The target was bacterial ribosome hibernation promoting factor.

Target sequence: MQINLSGHHVELTDAIRNIANEKFQKIASHYPHLDSVDVYLTVEKHEQKVEATTQYRGATLAVQSSKTDLYAAIGDSVRKLESALSHRKGITKANLHEKPILEQPEEAIEEEPEYKGA

Starting antibody Fv, with each chain numbered sequentially: VH: QVQLQQSGPGLVKPSQTLSLTCGISGDSVSNSDSRWNWLRQSPSRGLEWLGRTYYRSRWNNDYAVSMKSRITINPDTSRNQFSLQLNSVTPEDTAVYYCARTKYSENNPKTYRFAVWGRGTLVTVSS VL: QSVLTQPPSASGTPGQRVTISCSGSSSNKGLIGFNWYQQVPGKPPKLLIYYDDERPSGVSDRFSGSKSGTSASLAISGLQSEDEADYYCEAIILLTDSYVFGGGTKLTVL

The two are predicted to dock like this:
């Protein structure tokens, strides 16, 4: 699984690359068919923001986290993306078992309410 | 096995430039998986990381914020070594100076550690 | 100023367990990868613990590390006279990929 990192108002240091890659690659163990995750980092004085997007089962999944600490924001965005992937997986399974179709165009899935991350 | 050999004068006058050299055996200064660091240690401030040089597509330098205005760290590939220059020294710069190697491994944050050190060089800035 | 705070000294008797704390401040947000070093006089620091709790080969299992939030702890069990040394914690500032050290703890074995 490829992790595409981009920074806004932040230089992507080796430490940022290693931590983000380590955290997001854990998703691949449960979702081996994901091709890539796009990760956007924004750093401001009081806000560390992480946005993550991926394509899964015909949908665009997008999540974001804003914390005062970039390490916490990275962890929280991974948790939210795993939740979105799990939700999309459950919808697809239900449609296969109950009713045909409901054709879903690619679309962003709203993020879940924030939960404390690691 | 990687070893580091430090050299340089132990006495420097105030306002002059402190210059030290660290020779490398068992690795190359241009190895893109290695980071070449300078640190110092004094009784008043303890251990301080000063900065590093490394090769990744080009030569890169990272310096501690407190040192940026005075410090230069340069590689020398022909001699397989790297140097520290610290300008405009004062007695507050008196310390034991160490070179040290850290490794970089993509997707592995466990590699950020100083496992290999030079023996240290006491530099006294006389007043 | 040190961005990691350690007690300036600690002591114990042979056979005891001693812990040394290392605390980050609010200005140390995003500290990762706590490492610990032992230093005897006249020698460079020696790596004891890296990435919070990992032990290099050749380091006794009497040494252990832990992390809680922005704080770390080094534990030395079965204290021995050769453990008398200075101990330093260290961490990485994520945003700048830079290293910060604690002020050090002098351990005395009584």
């Amino acid at each position: 699984m490829q992790i595409n990192l981009s920074g806004h108002h932040v230089e992507l240091t080796d430490a940022i690359r290693n931590i983000a890659n380590e955290k997001f690659q854990k998703i691949a163990s449960h979702y081996p068919h994901l091709d890539s995750v796009d990760v956007y980092l924004t750093v401001e004085k009081h806000e560390q923001k992480v946005e993550a997007t991926t394509q899964y089962r015909g949908a665009t999944l997008a999540v974001q986290s804003s914390k005062t600490d970039l390490y916490a924001a990275i962890g929280d965005s991974v948790r939210k993306l795993e939740s979105a992937l799990s939700h999309r997986k459950g919808i697809t399974k239900a449609n296969l078992h109950e009713k045909p179709i409901l054709e879903q165009p690619e679309e962003a899935i709203e993020e879940e309410p924030e939960y404390k991350g690691a | 096995q990687v070893q580091l050999q430090q050299s340089g004068p132990g006495l420097v006058k105030p306002s002059q430039t402190l210059s030290l050299t660290c020779g490398i055996s068992g690795d190359s200064v241009s190895n893109s998986d290695s980071r070449w660091n300078w640190l110092r240690q004094s009784p008043s401030r303890g251990l301080e990381w000063l900065g590093r040089t490394y090769y990744r597509s080009r030569w890169n330098n990272d310096y501690a914020v407190s040192m940026k205005s005075r410090i230069t760290i340069n590689p020398d590939t022909s001699r397989n070594q790297f140097s520290l220059q610290l300008n405009s020294v004062t007695p507050e710069d008196t310390a034991v100076y160490y070179c040290a190697r850290t490794k970089y491994s993509e997707n592995n944050p466990k590699t950020y550690r100083f496992a290999v050190w030079g023996r240290g060089t006491l530099v006294t800035v006389s007043s | 100023q040190s961005v990691l705070t350690q007690p300036p000294s600690a002591s114990g008797t042979p056979g005891q367990r001693v812990t040394i704390s290392c605390s980050g401040s609010s200005s140390n947000k995003g500290l990762i990868g706590f490492n610990w070093y032992q230093q005897v006089p006249g020698k460079p620091p020696k790596l004891l613990i890296y990435y919070d709790d990992e032990r290099p080969s050749g380091v006794s299992d009497r040494f252990s590390g832990s992390k809680s939030g922005t704080s770390a702890s080094l534990a030395i069990s079965g204290l021995q006279s050769e453990d008398e040394a200075d101990y330093y914690c260290e961490a990485i500032i994520l945003l700048t990929d830079s290293y910060v050290f604690g002020g050090g703890t002098k351990l005395t074995v009584l």

All structures and binding effects described here were computed, and none was measured.

## Round 1

Heavy Y112F and light L94I came first. Heavy Tyr112 had lain against target Asp14, Ala15 and Asn18, hydrogen-bonding to Asn18 and the Asp14 backbone. Light Leu94 had covered a hydrophobic target patch of Ala15, Ile16, Ile19, Leu70 and Tyr71.

The pair gave a predicted gain and became the incumbent. Phe112 lost the hydrogen bonds but still touched Asn18. Ile94 kept a backbone hydrogen bond to target Thr13 and all of the patch except Leu70. These contacts do not explain the gain, and neither replacement can be credited alone.

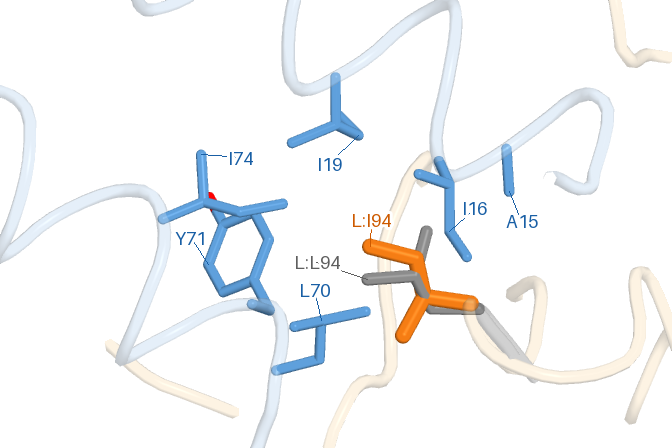
Light L94I near target Ala15, Ile16, Ile19 and Tyr71, with the old side chain gray, the new one orange and the target blue. Dashes in these pictures mark polar contacts in a single prediction; only those that persist from model to model count as bonds in the text.

## Round 2

Heavy E106P/P109F/F112R was combined with light I94L. Heavy Glu106 had grazed target Asn18 and Asn21, Pro109 had touched Asn18 and Glu22, and Phe112 had met Asn18. Light Ile94 had covered the hydrophobic patch.

The predicted loss was large, and no reliable pose emerged. Moving a proline and replacing an aromatic ring with a charge may have disrupted CDR-H3.

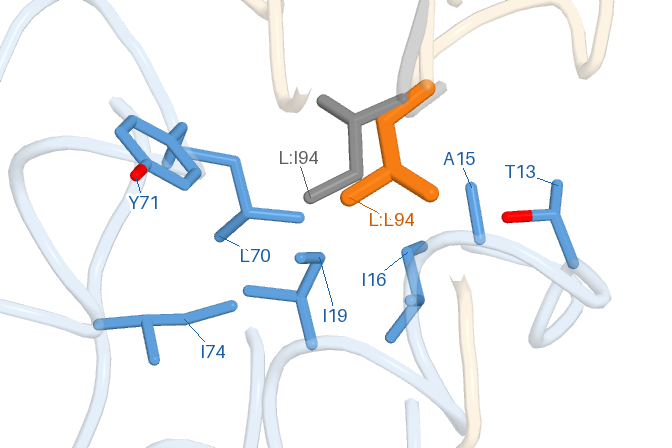
Light I94L, overlaid on the incumbent's pose, near target Ala15, Ile16 and Ile19.

## Round 3

This round joined heavy R58K to light Y51I/I92L/L95P. Heavy Arg58 had no lasting target contact. Light Tyr51 had hydrogen-bonded to target Glu22, Ile92 had brushed Ala15, and Leu95 had rested on Val43 and Leu70.

The variant came out far behind in the prediction and could not be placed with confidence. Isoleucine cannot supply the tyrosine's hydrogen bond, and proline may have distorted CDR-L3.

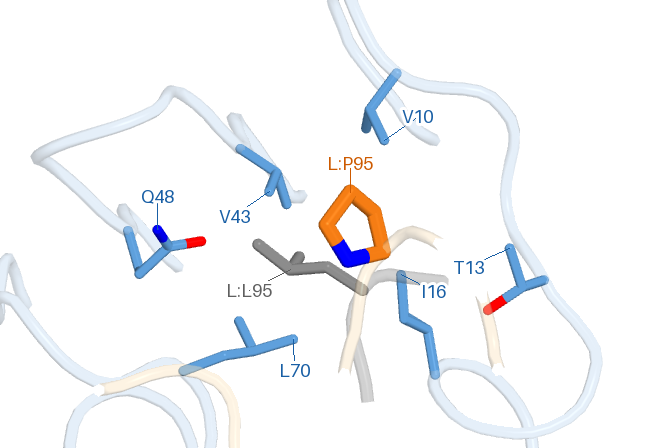
Light L95P near target Ile16, Val43 and Leu70.

## Round 4

Heavy F112L was tried alone, replacing the ring that lay against target Asn18.

It was predicted to be harmful. Leu112 touched target Ala15 instead, suggesting that a flat aromatic ring spans this helix surface better than a smaller, branched side chain.

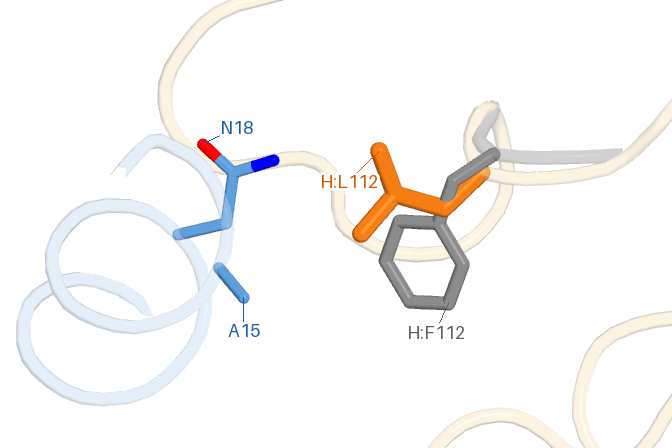
Heavy F112L near target Ala15 and Asn18, with the old binder overlaid on the new pose.

## Round 5

Light I94Y/D97L altered CDR-L3. Ile94 had sat on the hydrophobic patch. Asp97 had touched target Thr13 and Asp14 and hydrogen-bonded to the backbone of Asp14 and Ala15, despite the like charge on Asp14.

A large predicted loss followed, with the pose unresolved. Aspartate suits the exposed backbone NH groups at the start of a helix, which a leucine side chain cannot bond to. Tyrosine may also have been too bulky.

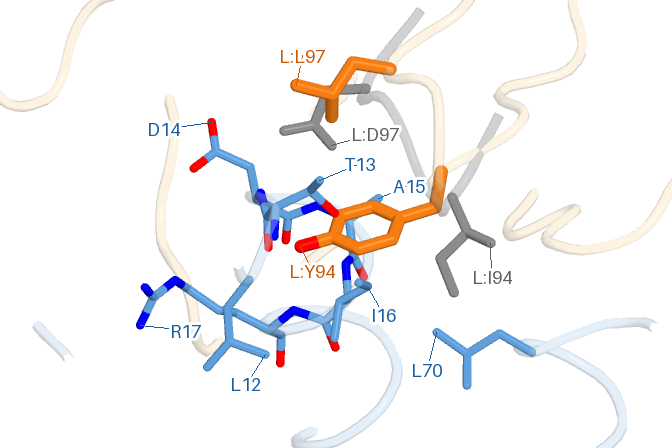
Light I94Y/D97L, overlaid on the incumbent's pose, near target Thr13, Asp14, Ala15 and Ile16.

## Round 6

Heavy Y104F/F112L accompanied light K29T/I94L. Heavy Tyr104 and Phe112 had contacted target Asp14 and Asn18, respectively. Light Lys29 had skimmed target Thr68 and Asp69, and Ile94 had occupied the patch.

The combination was far inferior by the score and yielded no dependable pose. F112L had already been unfavorable alone, but the share of the other replacements is unknown.

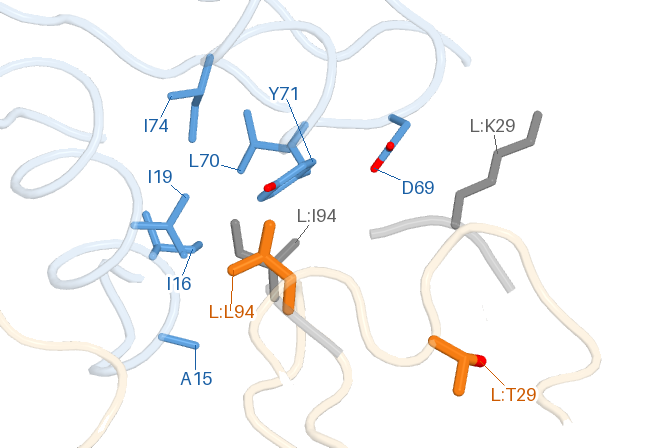
Light K29T/I94L near target Ile16, Ile19, Asp69 and Tyr71.

## Round 7

Light G30N added a side chain in CDR-L1, where glycine had made a backbone hydrogen bond to target Asp69.

The variant came out ahead in the prediction and became the incumbent. Asn30 lay against Asp69 and hydrogen-bonded to the backbone of target Leu70. Its small amide probably helped by reaching an exposed backbone group beside the hydrophobic patch.

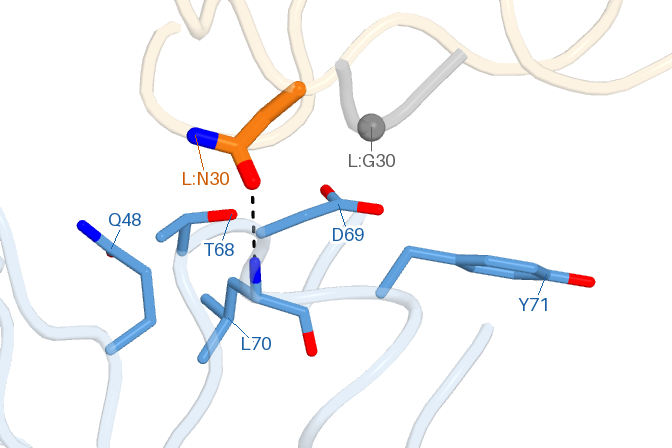
Light G30N near target Asp69, Leu70 and Tyr71.

## Round 8

Light I94T/L95M changed neighboring residues. In the incumbent, Ile94 had touched target Ala15, Ile16 and Ile19, and Leu95 had touched Val43.

The pair was predicted to be very harmful. Thr94 kept the backbone bond to target Thr13 but lost Ile16, while Met95 traded Val43 for Ile16 and Leu70. Threonine's smaller, more polar side chain may have covered the patch poorly, though methionine could share the blame.

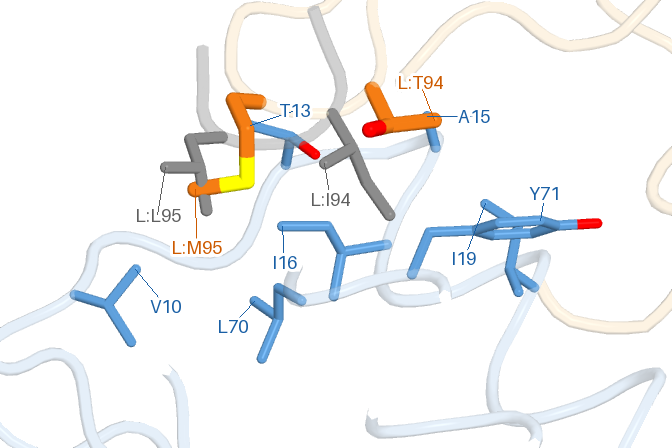
Light I94T/L95M near target Ala15, Ile16, Ile19 and Leu70.

## Round 9

Light I32L exchanged one isomer for another against target Ile19 and Tyr71.

The replacement was predicted to be harmless, but with no clear gain it was not kept. Leu32 made the same contacts, although light Ile94 lost touch with target Ile16. Either branching pattern seemed to fit.

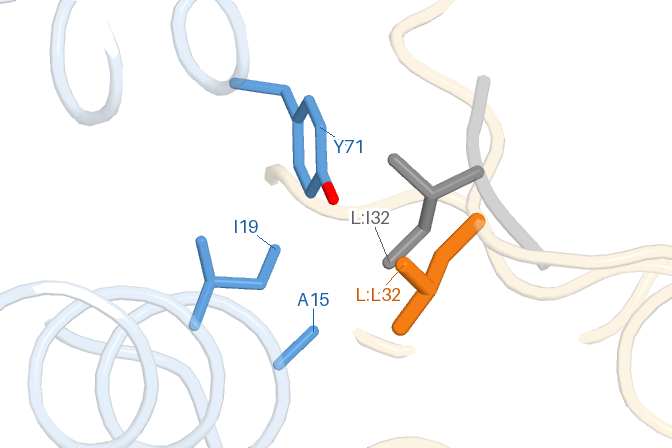
Light I32L near target Ala15, Ile19 and Tyr71.

## Round 10

Heavy N108R was tried with light I32L/I92V/Y99R. Heavy Asn108 had made a backbone hydrogen bond to target Asn18. Light Ile32 had touched target Ile19 and Tyr71, Ile92 had grazed Ala15, and Tyr99 had no stable contact.

This set was superior by the score and became the incumbent. Arg108 kept the backbone bond, Leu32 also reached Ala15, Val92 still grazed it, and Arg99 made no steady contact. The unchanged heavy Arg52 gained a salt bridge to target Asp14. That bridge, or added positive charge facing an acidic target, may have helped, but no single replacement can be credited.

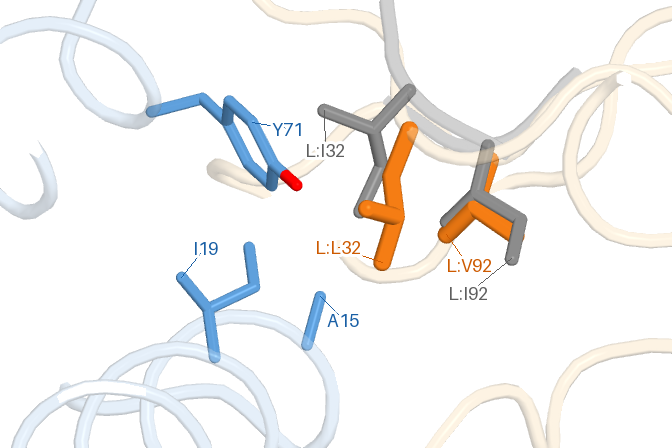
Light I32L/I92V near target Ala15, Ile19 and Tyr71, with the old binder overlaid on the new pose.

## Round 11

Heavy R108Y/A115Y was paired with light L32Q/Y51Q. Heavy Arg108 had bonded through its backbone to target Asn18, and Ala115 had no steady contact. Light Leu32 had covered target Ala15, Ile19 and Tyr71, and Tyr51 had just reached Glu22.

The prediction put this variant far behind. The pose shifted, Gln32 retained only Tyr71, and the other new residues found no lasting partner. Heavy Arg52 lost its salt bridge, and heavy positions 105 and 108 lost their bonds to Asn18. A polar glutamine on the hydrophobic patch was one plausible cause.

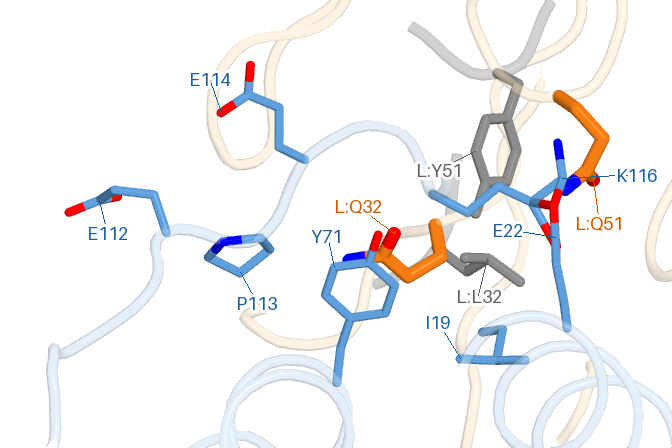
Light L32Q/Y51Q near target Ile19, Glu22 and Tyr71.

## Round 12

Heavy R108D/P109N/R113Q came with light L95K. Heavy Arg108 had bonded to target Asn18, Pro109 had rested on Glu22, and Arg113 had no regular partner. Light Leu95 had touched target Val43.

The result was a predicted loss. In a shifted pose, Asp108 kept the backbone bond, Asn109 hydrogen-bonded to Asn18 and Glu22, and Lys95 kept Val43 while bonding to the target Glu44 backbone. Heavy Arg58 gained a salt bridge to target Glu11, but heavy Arg52 and Ser105 lost their links to Asp14 and Asn18. The new polar contacts apparently did not make up for those displaced.

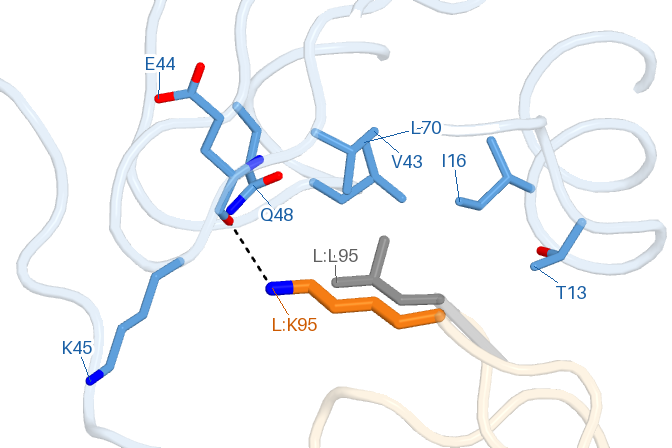
Light L95K near target Val43, Glu44 and Leu70.

## Round 13

Light L95V shortened the side chain that rested on target Val43.

On its own, this was inferior by the score. Val95 only brushed target Thr13, Ile16, Val43 and Leu70, so it probably lacked the reach to pack firmly.

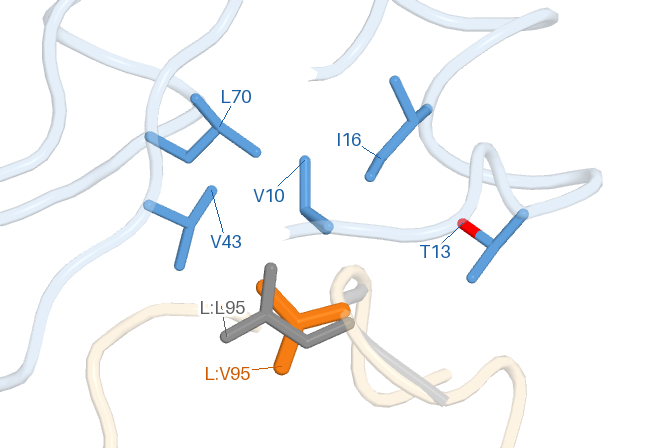
Light L95V near target Thr13, Ile16, Val43 and Leu70.

## Round 14

Light N30I/I94D swapped polar and nonpolar character at both positions. Asn30 had hydrogen-bonded to the target Leu70 backbone, and Ile94 had covered Ala15, Ile19 and Tyr71.

The predicted loss was severe, leaving no trustworthy pose. Isoleucine lacks the bonding amide, and burying aspartate against a hydrophobic surface would be expected to be costly.

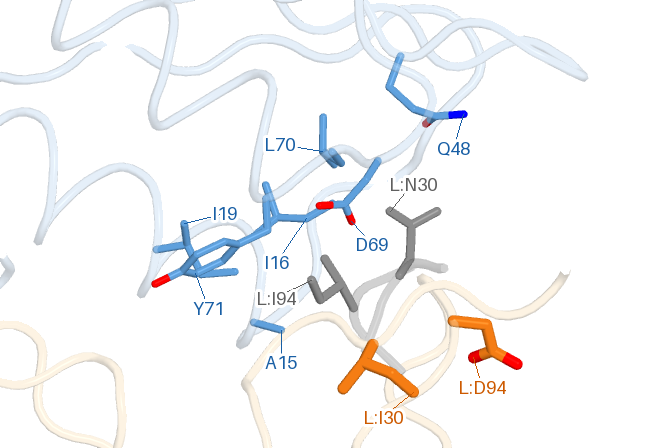
Light N30I/I94D, overlaid on the incumbent's pose, near target Ile19, Asp69, Leu70 and Tyr71.

## Round 15

Heavy N107D was combined with light L95I. Heavy Asn107 had made only glancing contact with target Asn21, and light Leu95 had lain on Val43.

Together they were predicted to be strongly harmful. Asp107 had no steady contact, and Ile95 moved to target Leu70. The heavy Arg52 salt bridge disappeared, as did the Asn18 bonds from heavy Ser105 and Arg108. Added negative charge may have unsettled CDR-H3, or isoleucine, which branches close to the backbone like valine, may have fitted poorly.

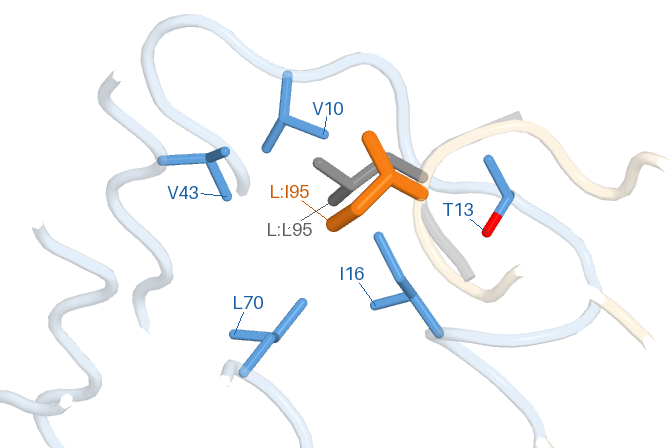
Light L95I near target Ile16, Val43 and Leu70.

## Round 16

Heavy F112L/R113G changed adjacent CDR-H3 residues. Phe112 had by now spanned target Asp14, Ala15 and Asn18, while Arg113 had no persistent contact.

The variant fell far behind in the prediction. Leu112 scarcely reached Asn18, and heavy Arg52, Ser105 and Arg108 again lost their bonds to the target. Losing the ring probably mattered as before, and glycine may have loosened the loop.

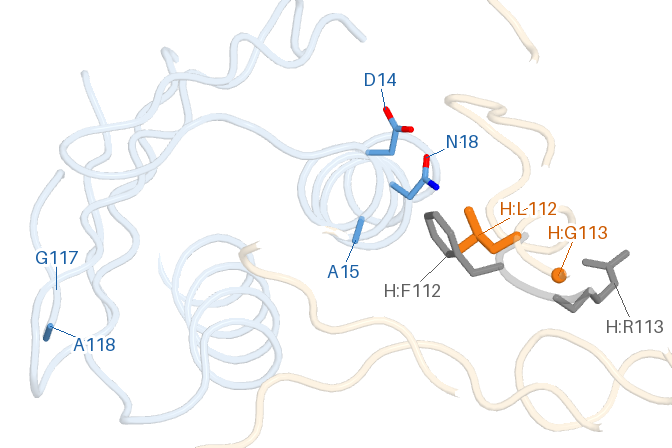
Heavy F112L/R113G near target Asp14, Ala15 and Asn18.

## Round 17

Heavy R52N/Y104F was tried with light L95V/T96V. Heavy Arg52 had formed a salt bridge to target Asp14, which Tyr104 also touched. Light Leu95 had contacted target Val43, and Thr96 had grazed Thr13.

This brought a large predicted loss and no well-defined pose. Removing a positive partner for Asp14 probably compounded the cost already seen for L95V.

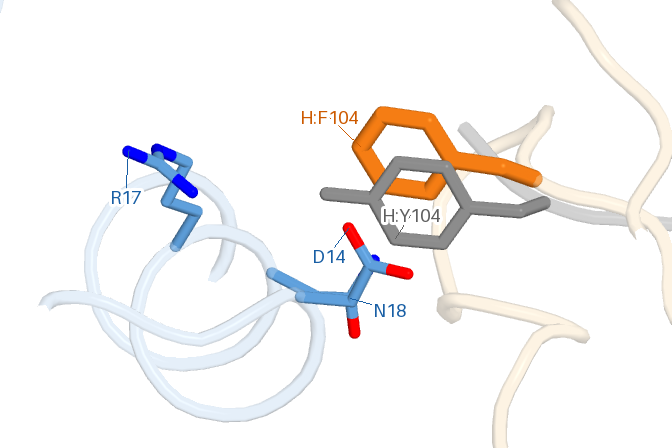
Heavy Y104F, overlaid on the incumbent's pose, near target Asp14, Arg17 and Asn18.

## The final design

The round 10 design was the best overall, carrying heavy N108R/Y112F and light G30N/I32L/I92V/L94I/Y99R. It came out far ahead of the start in the prediction, and its interface was modelled with confidence.

Final sequence: VH: QVQLQQSGPGLVKPSQTLSLTCGISGDSVSNSDSRWNWLRQSPSRGLEWLGRTYYRSRWNNDYAVSMKSRITINPDTSRNQFSLQLNSVTPEDTAVYYCARTKYSENRPKTFRFAVWGRGTLVTVSS VL: QSVLTQPPSASGTPGQRVTISCSGSSSNKNLLGFNWYQQVPGKPPKLLIYYDDERPSGVSDRFSGSKSGTSASLAISGLQSEDEADYYCEAVIILTDSRVFGGGTKLTVL

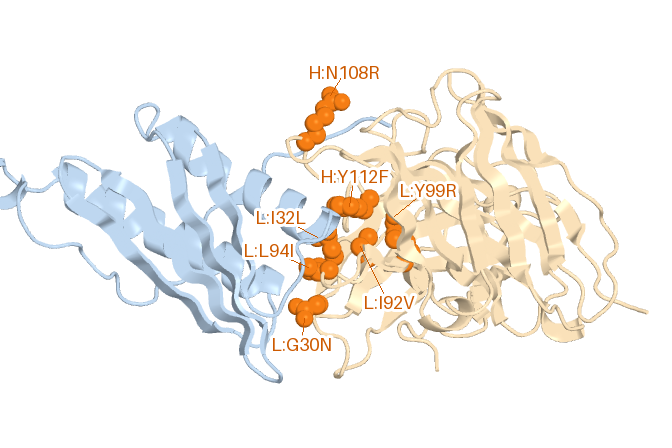
The final complex, with the target pale blue, the binder pale orange and the side chains that differ from the start as orange spheres.

## What the predictions favored

On the heavy chain, the predictions favored Arg35 and Arg52 as positive partners for target Asp14, with Tyr104 alongside. They also favored an aromatic ring at heavy 112 across target Asp14, Ala15 and Asn18, and a CDR-H3 shape that let the backbone at 105 and 108 bond to Asn18.

On the light chain, they favored aliphatic residues over target Ala15, Ile19 and Tyr71: leucine or isoleucine at 32, and isoleucine at 94. Leucine suited light 95, where it reached target Val43. Small polar residues suited the edges, with light Asn30 bonding to the backbone of target Leu70 and light Asp97 to that of Asp14 and Ala15.

The predictions argued against leucine at heavy 112 and valine at light 95, each tested alone. Less certainly, since the evidence came from combined replacements, they argued against polar residues at light 32 or 94, a bulky ring at light 94, acidic residues at heavy 107 or 108, and new prolines or glycines in either CDR3.